# Design review: a minibinder against the arginine repressor from Eubacteriaceae

The binder covered a mixed surface on the Eubacteriaceae arginine repressor, running from a stretch of strands across several helices to an adjoining loop. Structures and changes in binding alike were computed predictions, and none was checked by experiment.

Target sequence: MKVSRQARILEIIENKNIETQEELLRELNAAGYKVTQATVSRDIKELKLIKVTGKGGRQSYATMKNIGTIFDERVATVFRESVLTVDTTAFLIVLRTLPAMAQAAALAIDAMEWTEIVGTIAGDDTIFVAVREEKDVTVIANKFRRLMKENQS

Starting design, a helical minibinder of 90 residues: MSREERTWELAQEVHAFAGRVNQALQRRFEGKGISLENPNVRVALGVLDLKEGPAIKKLMRGPSEEAVREFQRDLVRTADTYFAKVVAPQ

A model of the two together, with the target as the first chain:
Amino acid sequence: MKVSRQARILEIIENKNIETQEELLRELNAAGYKVTQATVSRDIKELKLIKVTGKGGRQSYATMKNIGTIFDERVATVFRESVLTVDTTAFLIVLRTLPAMAQAAALAIDAMEWTEIVGTIAGDDTIFVAVREEKDVTVIANKFRRLMKENQS
Amino acid sequence: MSREERTWELAQEVHAFAGRVNQALQRRFEGKGISLENPNVRVALGVLDLKEGPAIKKLMRGPSEEAVREFQRDLVRTADTYFAKVVAPQ
Repeated sequence: MKVSRQARILEIIENKNIETQEELLRELNAAGYKVTQATVSRDIKELKLIKVTGKGGRQSYATMKNIGTIFDERVATVFRESVLTVDTTAFLIVLRTLPAMAQAAALAIDAMEWTEIVGTIAGDDTIFVAVREEKDVTVIANKFRRLMKENQS
Repeated sequence: MSREERTWELAQEVHAFAGRVNQALQRRFEGKGISLENPNVRVALGVLDLKEGPAIKKLMRGPSEEAVREFQRDLVRTADTYFAKVVAPQ
């Protein structure tokens, strides 16, 4: 039971945004496990689950190894919220941002850890992104454009 | 306490502190009459959220109370920096 229960916990948190222990308990009960909140608390500790702030400020449980995916969504959000336009020249991508927010956008870009990007220089509202290979400039610029449009509707 | 347990406890401390700074920054903006829907406010709050992940990853490589203190200082400085960026006159 303990191994089977803990495997179900990992499946639940991977597929649902679980914000509280009480919510996790309800999900386990719905899945047929008769457990107490004390058992759930021990399982959280044994599994090393951590509560993190996810998209939109909502809390969720995550494993220590899966936490990177949650933070990738945060990176995309900062980029989308700060960047206004994307233009290219030979080996540079030129981004325009909200006033005073170029450095915030650059932080988001650096956190993406795209190996095609050599580095960035940020002013007040403009970022130059140096791309390693000229052939990748259009591809990277299109990735930026897609990030800007996600969830904008 | 095992290394894994210490990592887990310190990571929870990082998360809890991040939440407190985020809420405090929101209250600072509201105290200035600045809407939380302001795009610059949303970016400022988002930058704070970017700091949590690298800090937790660092603890996973080696738990350290010093790393938590460094994160806490950096987060407060970041909040102050972005508050000033949003409220400063042009």

Each step mutated the running best and was compared with it.

## Step 1: Asp49→Tyr

Asp49→Tyr, in binder helix 2, was predicted to be damaging. Both residues lay against target Arg74 and hydrogen-bonded to it through their backbone. Tyrosine also reached target Thr53, but binder His15 lost its hydrogen bond to target Gln59. Removing a negative charge beside the arginine may have been the main cost.

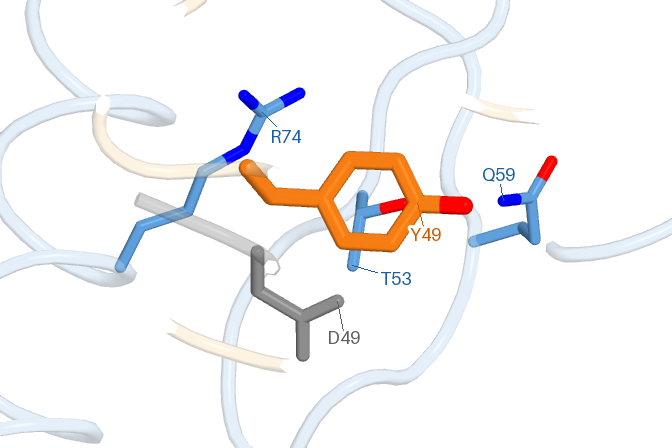
Asp49→Tyr, with the old side chain gray, the new one orange, and target Thr53, Gln59 and Arg74 blue. Only one of the repeated predictions is pictured each time, with dashes for its possible hydrogen bonds; the text follows the consensus of the predictions, so the two can differ.

## Step 2: Val86→Leu

The modelled interaction got weaker with Val86→Leu in helix 3. Valine had only grazed target Met101, whereas leucine rested against it. The bond from binder His15 to target Gln59 disappeared again, though the local contacts did not explain the decline.

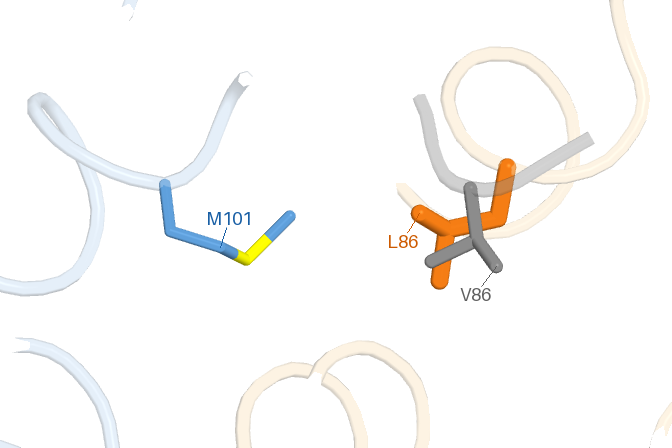
Val86→Leu beside target Met101.

## Step 3: Val43→Tyr

Val43→Tyr, in helix 2, was predicted to be severely damaging. Valine had nestled among target Glu81, Ser82 and Met101, and the variant could not be placed reliably. The site probably lacked room for an aromatic ring.

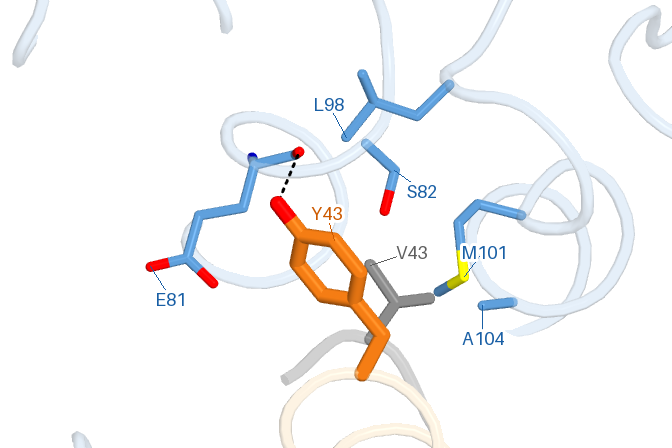
Val43→Tyr with target Glu81, Ser82, Leu98, Met101 and Ala104.

## Step 4: Pro39→Ala

With Pro39→Ala in helix 2, the modelled interaction became much weaker. Proline had leaned on target Leu98, and alanine yielded no dependable binding geometry. The ring may have supplied both packing and backbone rigidity.

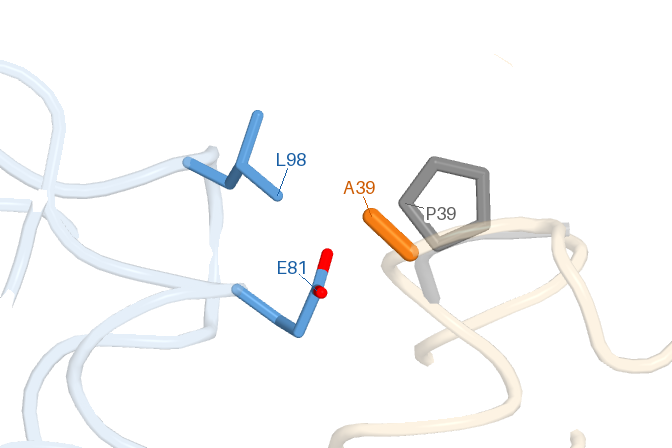
Pro39→Ala with target Glu81 and Leu98.

## Step 5: Asp49→Asn

The prediction for Asp49→Asn was a weaker interaction. Asparagine kept the backbone hydrogen bond to target Arg74 but no longer packed against it. Since both this similarly sized amide and tyrosine fared worse, the negative charge probably mattered.

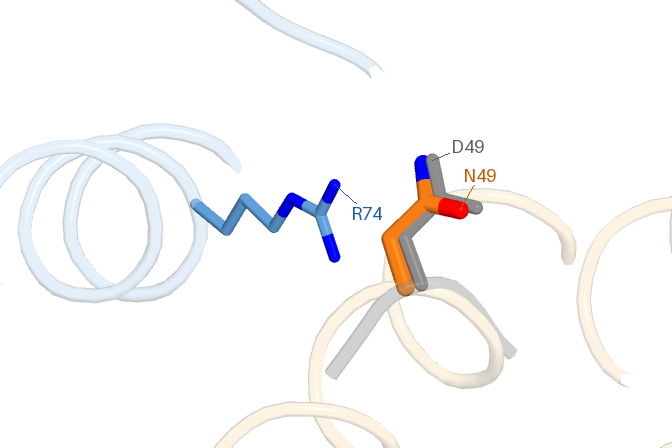
Asp49→Asn beside target Arg74.

## Step 6: Trp8→Ile

Trp8→Ile, in helix 1, was predicted to be damaging, leaving the starting design as the running best. Tryptophan had covered target Lys45 and Lys48 and hydrogen-bonded to the backbone of target Leu49. Isoleucine touched target Lys48 and Ile50, but its side chain has no donor for that bond. New contacts from binder Glu4 and Glu52 apparently did not compensate.

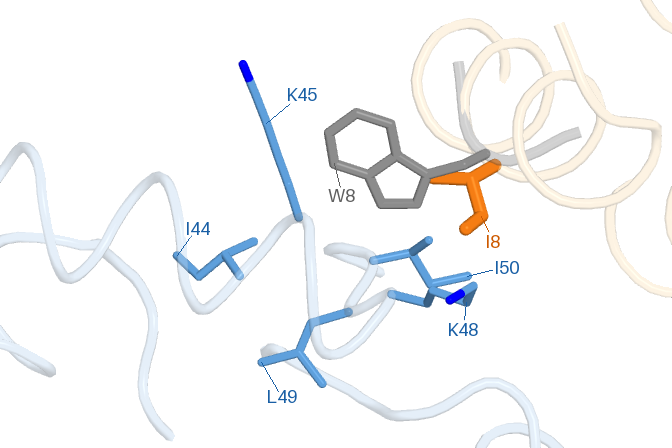
Trp8→Ile with target Lys45, Lys48, Leu49 and Ile50.

## Step 7: Asn40→His

Asn40→His, in helix 2, was predicted to be advantageous and was carried forward. Like asparagine, histidine hydrogen-bonded to the backbone of target Pro99 and lay against target Met101, while binder Pro39 lost contact with target Leu98. These contacts left the gain unexplained.

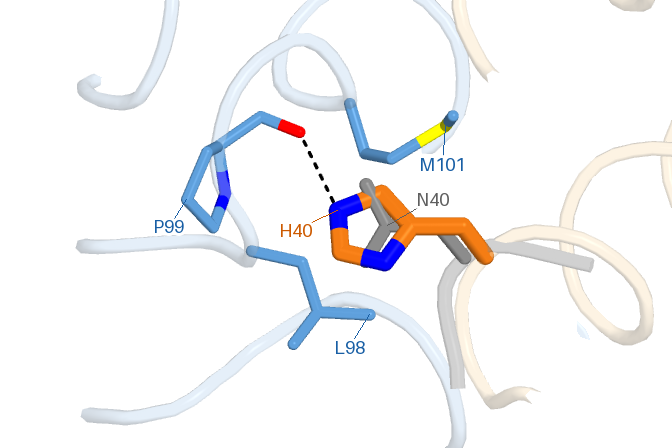
Asn40→His with target Leu98, Pro99 and Met101.

## Step 8: Lys85→Ala

Lys85→Ala, in helix 3, weakened the modelled interaction. Lysine had hydrogen-bonded to the backbone of target Ala100, whereas alanine scarcely reached target Ala100 or Met101. This loop seemed to favor a long side chain with a donor at its tip.

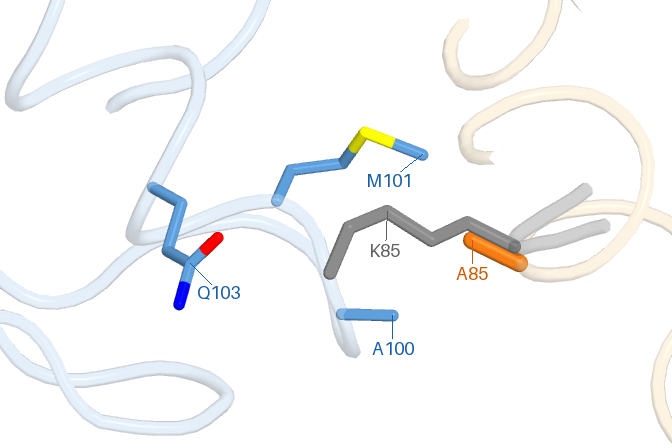
Lys85→Ala with target Ala100, Met101 and Gln103.

## Step 9: Gly53→Asp

Gly53→Asp, in helix 2, was predicted to be highly damaging. Glycine had just brushed target Phe71, and the variant gave no convincing complex. Aspartate probably forced bulk and charge against the nonpolar ring.

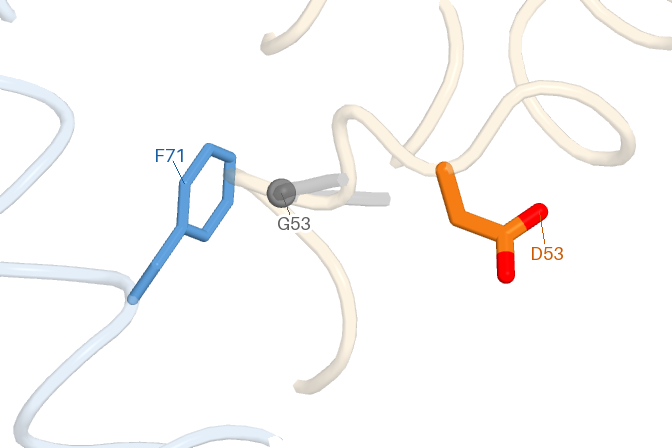
Gly53→Asp, laid onto the earlier design's pose, beside target Phe71.

## Step 10: Gln26→Arg, His40→Gln and Pro89→Leu

Together, Gln26→Arg, His40→Gln and Pro89→Leu strengthened the modelled interaction, and all three entered the running best. Position 26, in helix 1, made no consistent target contact before or after. Gln40 stayed against target Met101 but lacked histidine's bond to target Pro99 in this model. Leu89, in helix 3, met that same Pro99, where the binder's proline had made no lasting contact, and binder Leu50 gained contact with target Arg74. The added packing may have helped, but no mutation was tested alone.

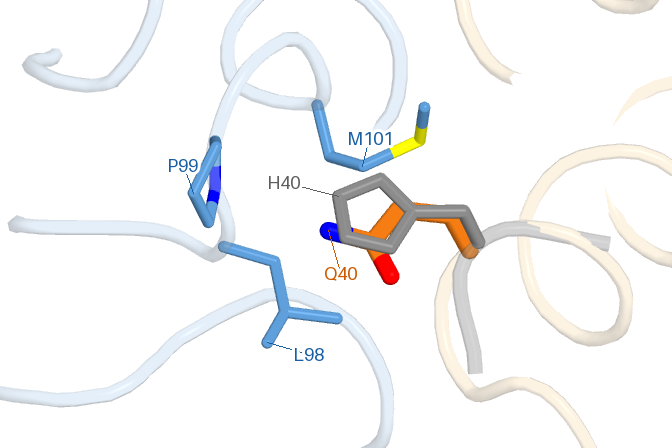
His40→Gln with target Leu98, Pro99 and Met101.

## Step 11: His15→Ala

His15→Ala, in helix 1, was predicted to be advantageous and was kept. Alanine gave up histidine's packing and hydrogen bond with target Lys51, stayed against target Val52, and bonded to target Gln59 through its own backbone. Binder Gln23 gained a hydrogen bond to the backbone of target Gly57, although binder Leu50 lost target Ala108. The smaller residue may have let helix 1 settle better against the strands.

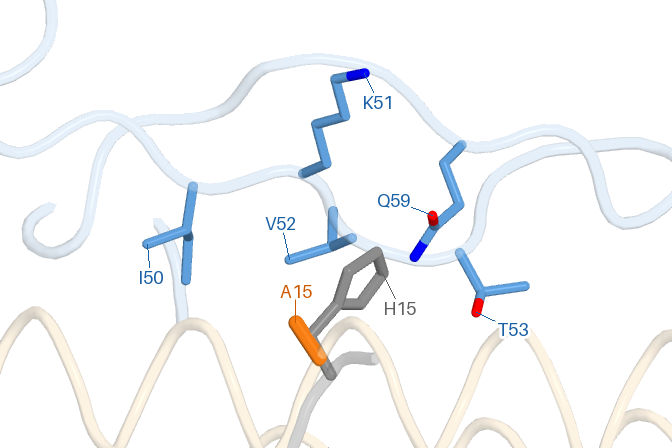
His15→Ala with target Ile50, Lys51, Val52, Thr53 and Gln59.

## Step 12: Ala16→Gln, Leu50→Gly and Lys57→Thr

The modelled interaction got weaker when Ala16→Gln, Leu50→Gly and Lys57→Thr were combined. Binder Leu50, in helix 2, had sat among target Arg74, Val75, Val78 and Leu107, whereas glycine merely skimmed target Phe71. Binder positions 16 and 57 made only marginal contact either way, and binder Gln40, Asp49 and Lys85 also lost interactions. Emptying the hydrophobic site was the likeliest cause, though it was not isolated.

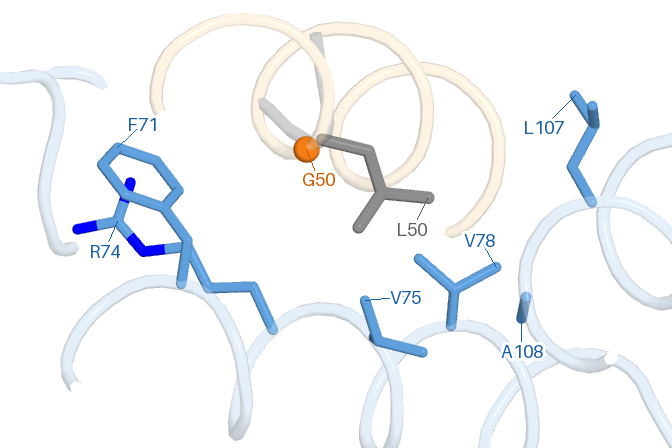
Leu50→Gly with target Phe71, Arg74, Val75, Val78, Leu107 and Ala108.

## Step 13: Lys85→Leu

Lys85→Leu made the modelled interaction far weaker. Lysine had rested on target Met101 in this comparison, and leucine contacted both that residue and target Ala100. Binder Ile56 gained target Met64, while binder Asp49 stopped packing against target Arg74. As with alanine, losing the charged, hydrogen-bonding tip may have hurt, but the contacts did not explain the larger penalty.

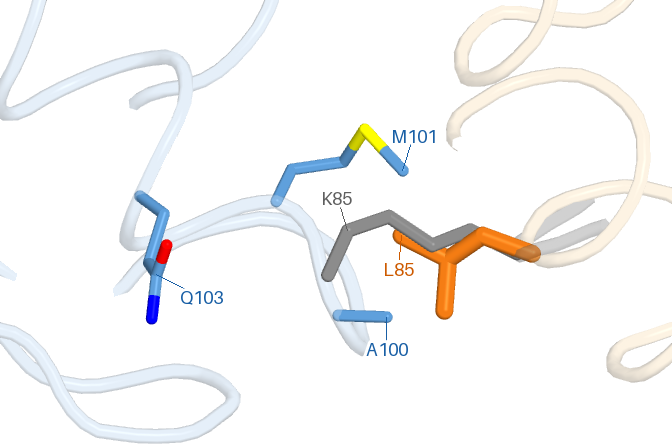
Lys85→Leu with target Ala100, Met101 and Gln103.

## Step 14: Pro54→Met

The modelled interaction got stronger with Pro54→Met in helix 2, giving a new running best. Proline had made no persistent contact, but methionine reached target Phe71 and Leu107. Binder Leu50, Lys51 and Lys57 also gained packing on target Ala108, Leu107 and Phe71, respectively. A flexible nonpolar chain plausibly suited this patch, and removing proline may have steadied the helix.

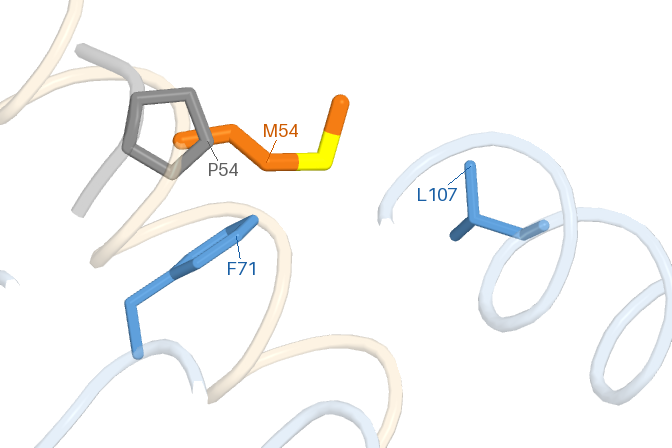
Pro54→Met with target Phe71 and Leu107.

## Step 15: Lys85→Arg

Lys85→Arg was predicted to be tolerated, ranking about the same, so lysine stayed. Arginine kept the packing on target Ala100 but lost that on target Met101, and hydrogen-bonded to target Gln103 instead of the Ala100 backbone. Alongside alanine and leucine, this suggested a preference for a long, positively charged donor.

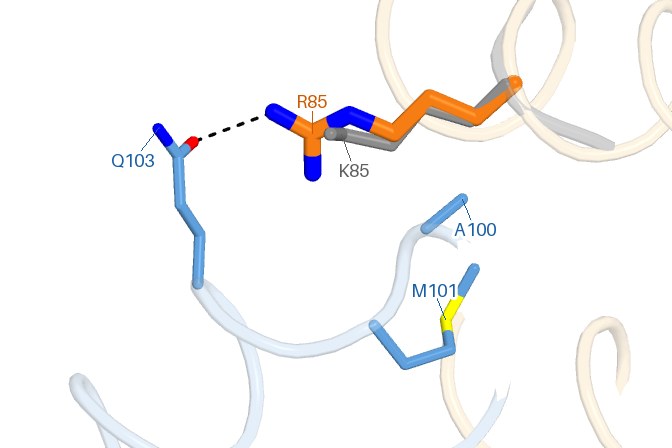
Lys85→Arg with target Ala100, Met101 and Gln103.

## The final design: His15→Ala, Gln26→Arg, Asn40→Gln, Pro54→Met and Pro89→Leu

The design from step 14 was the best overall and ranked far above the start. Its interface was predicted with confidence and included a hydrogen bond from binder Gln40 to the backbone of target Pro99.

Final sequence: MSREERTWELAQEVAAFAGRVNQALRRRFEGKGISLENPQVRVALGVLDLKEGMAIKKLMRGPSEEAVREFQRDLVRTADTYFAKVVALQ

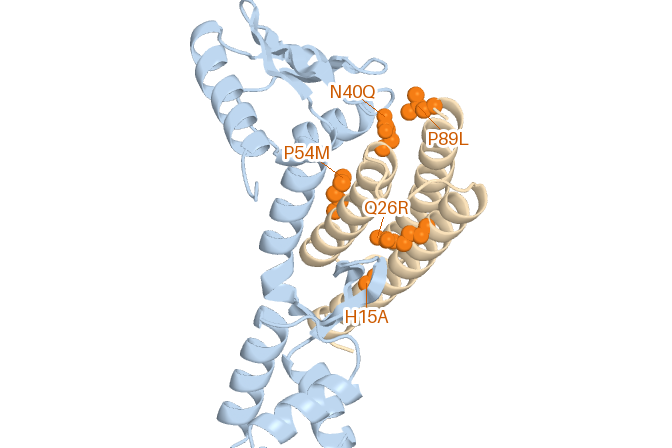
The final complex, with the target pale blue, the binder pale orange, and side chains that differ from the start as orange spheres.

## What this target wants from a binder

The predictions favored nonpolar side chains from helix 2 on the patch formed by target Phe71, Val75, Val78 and Leu107, supplied here by binder Leu50 and Met54. Along the same helix they favored proline at 39, compact valine at 43, glycine at 53 and a negative charge at 49, beside target Arg74.

Near the target's strands, they favored tryptophan at binder position 8 and alanine over histidine at 15. At the target loop from Leu98 to Met101, they favored lysine or arginine at binder position 85 and histidine over asparagine at 40, while Gln40 and Leu89 were supported only jointly with Arg26.

The largest predicted penalties, and so the choices most worth avoiding, came from tyrosine at binder position 43, alanine at 39, aspartate at 53 and leucine at 85. Extra packing alone, as with leucine at 86, did not ensure stronger predicted binding.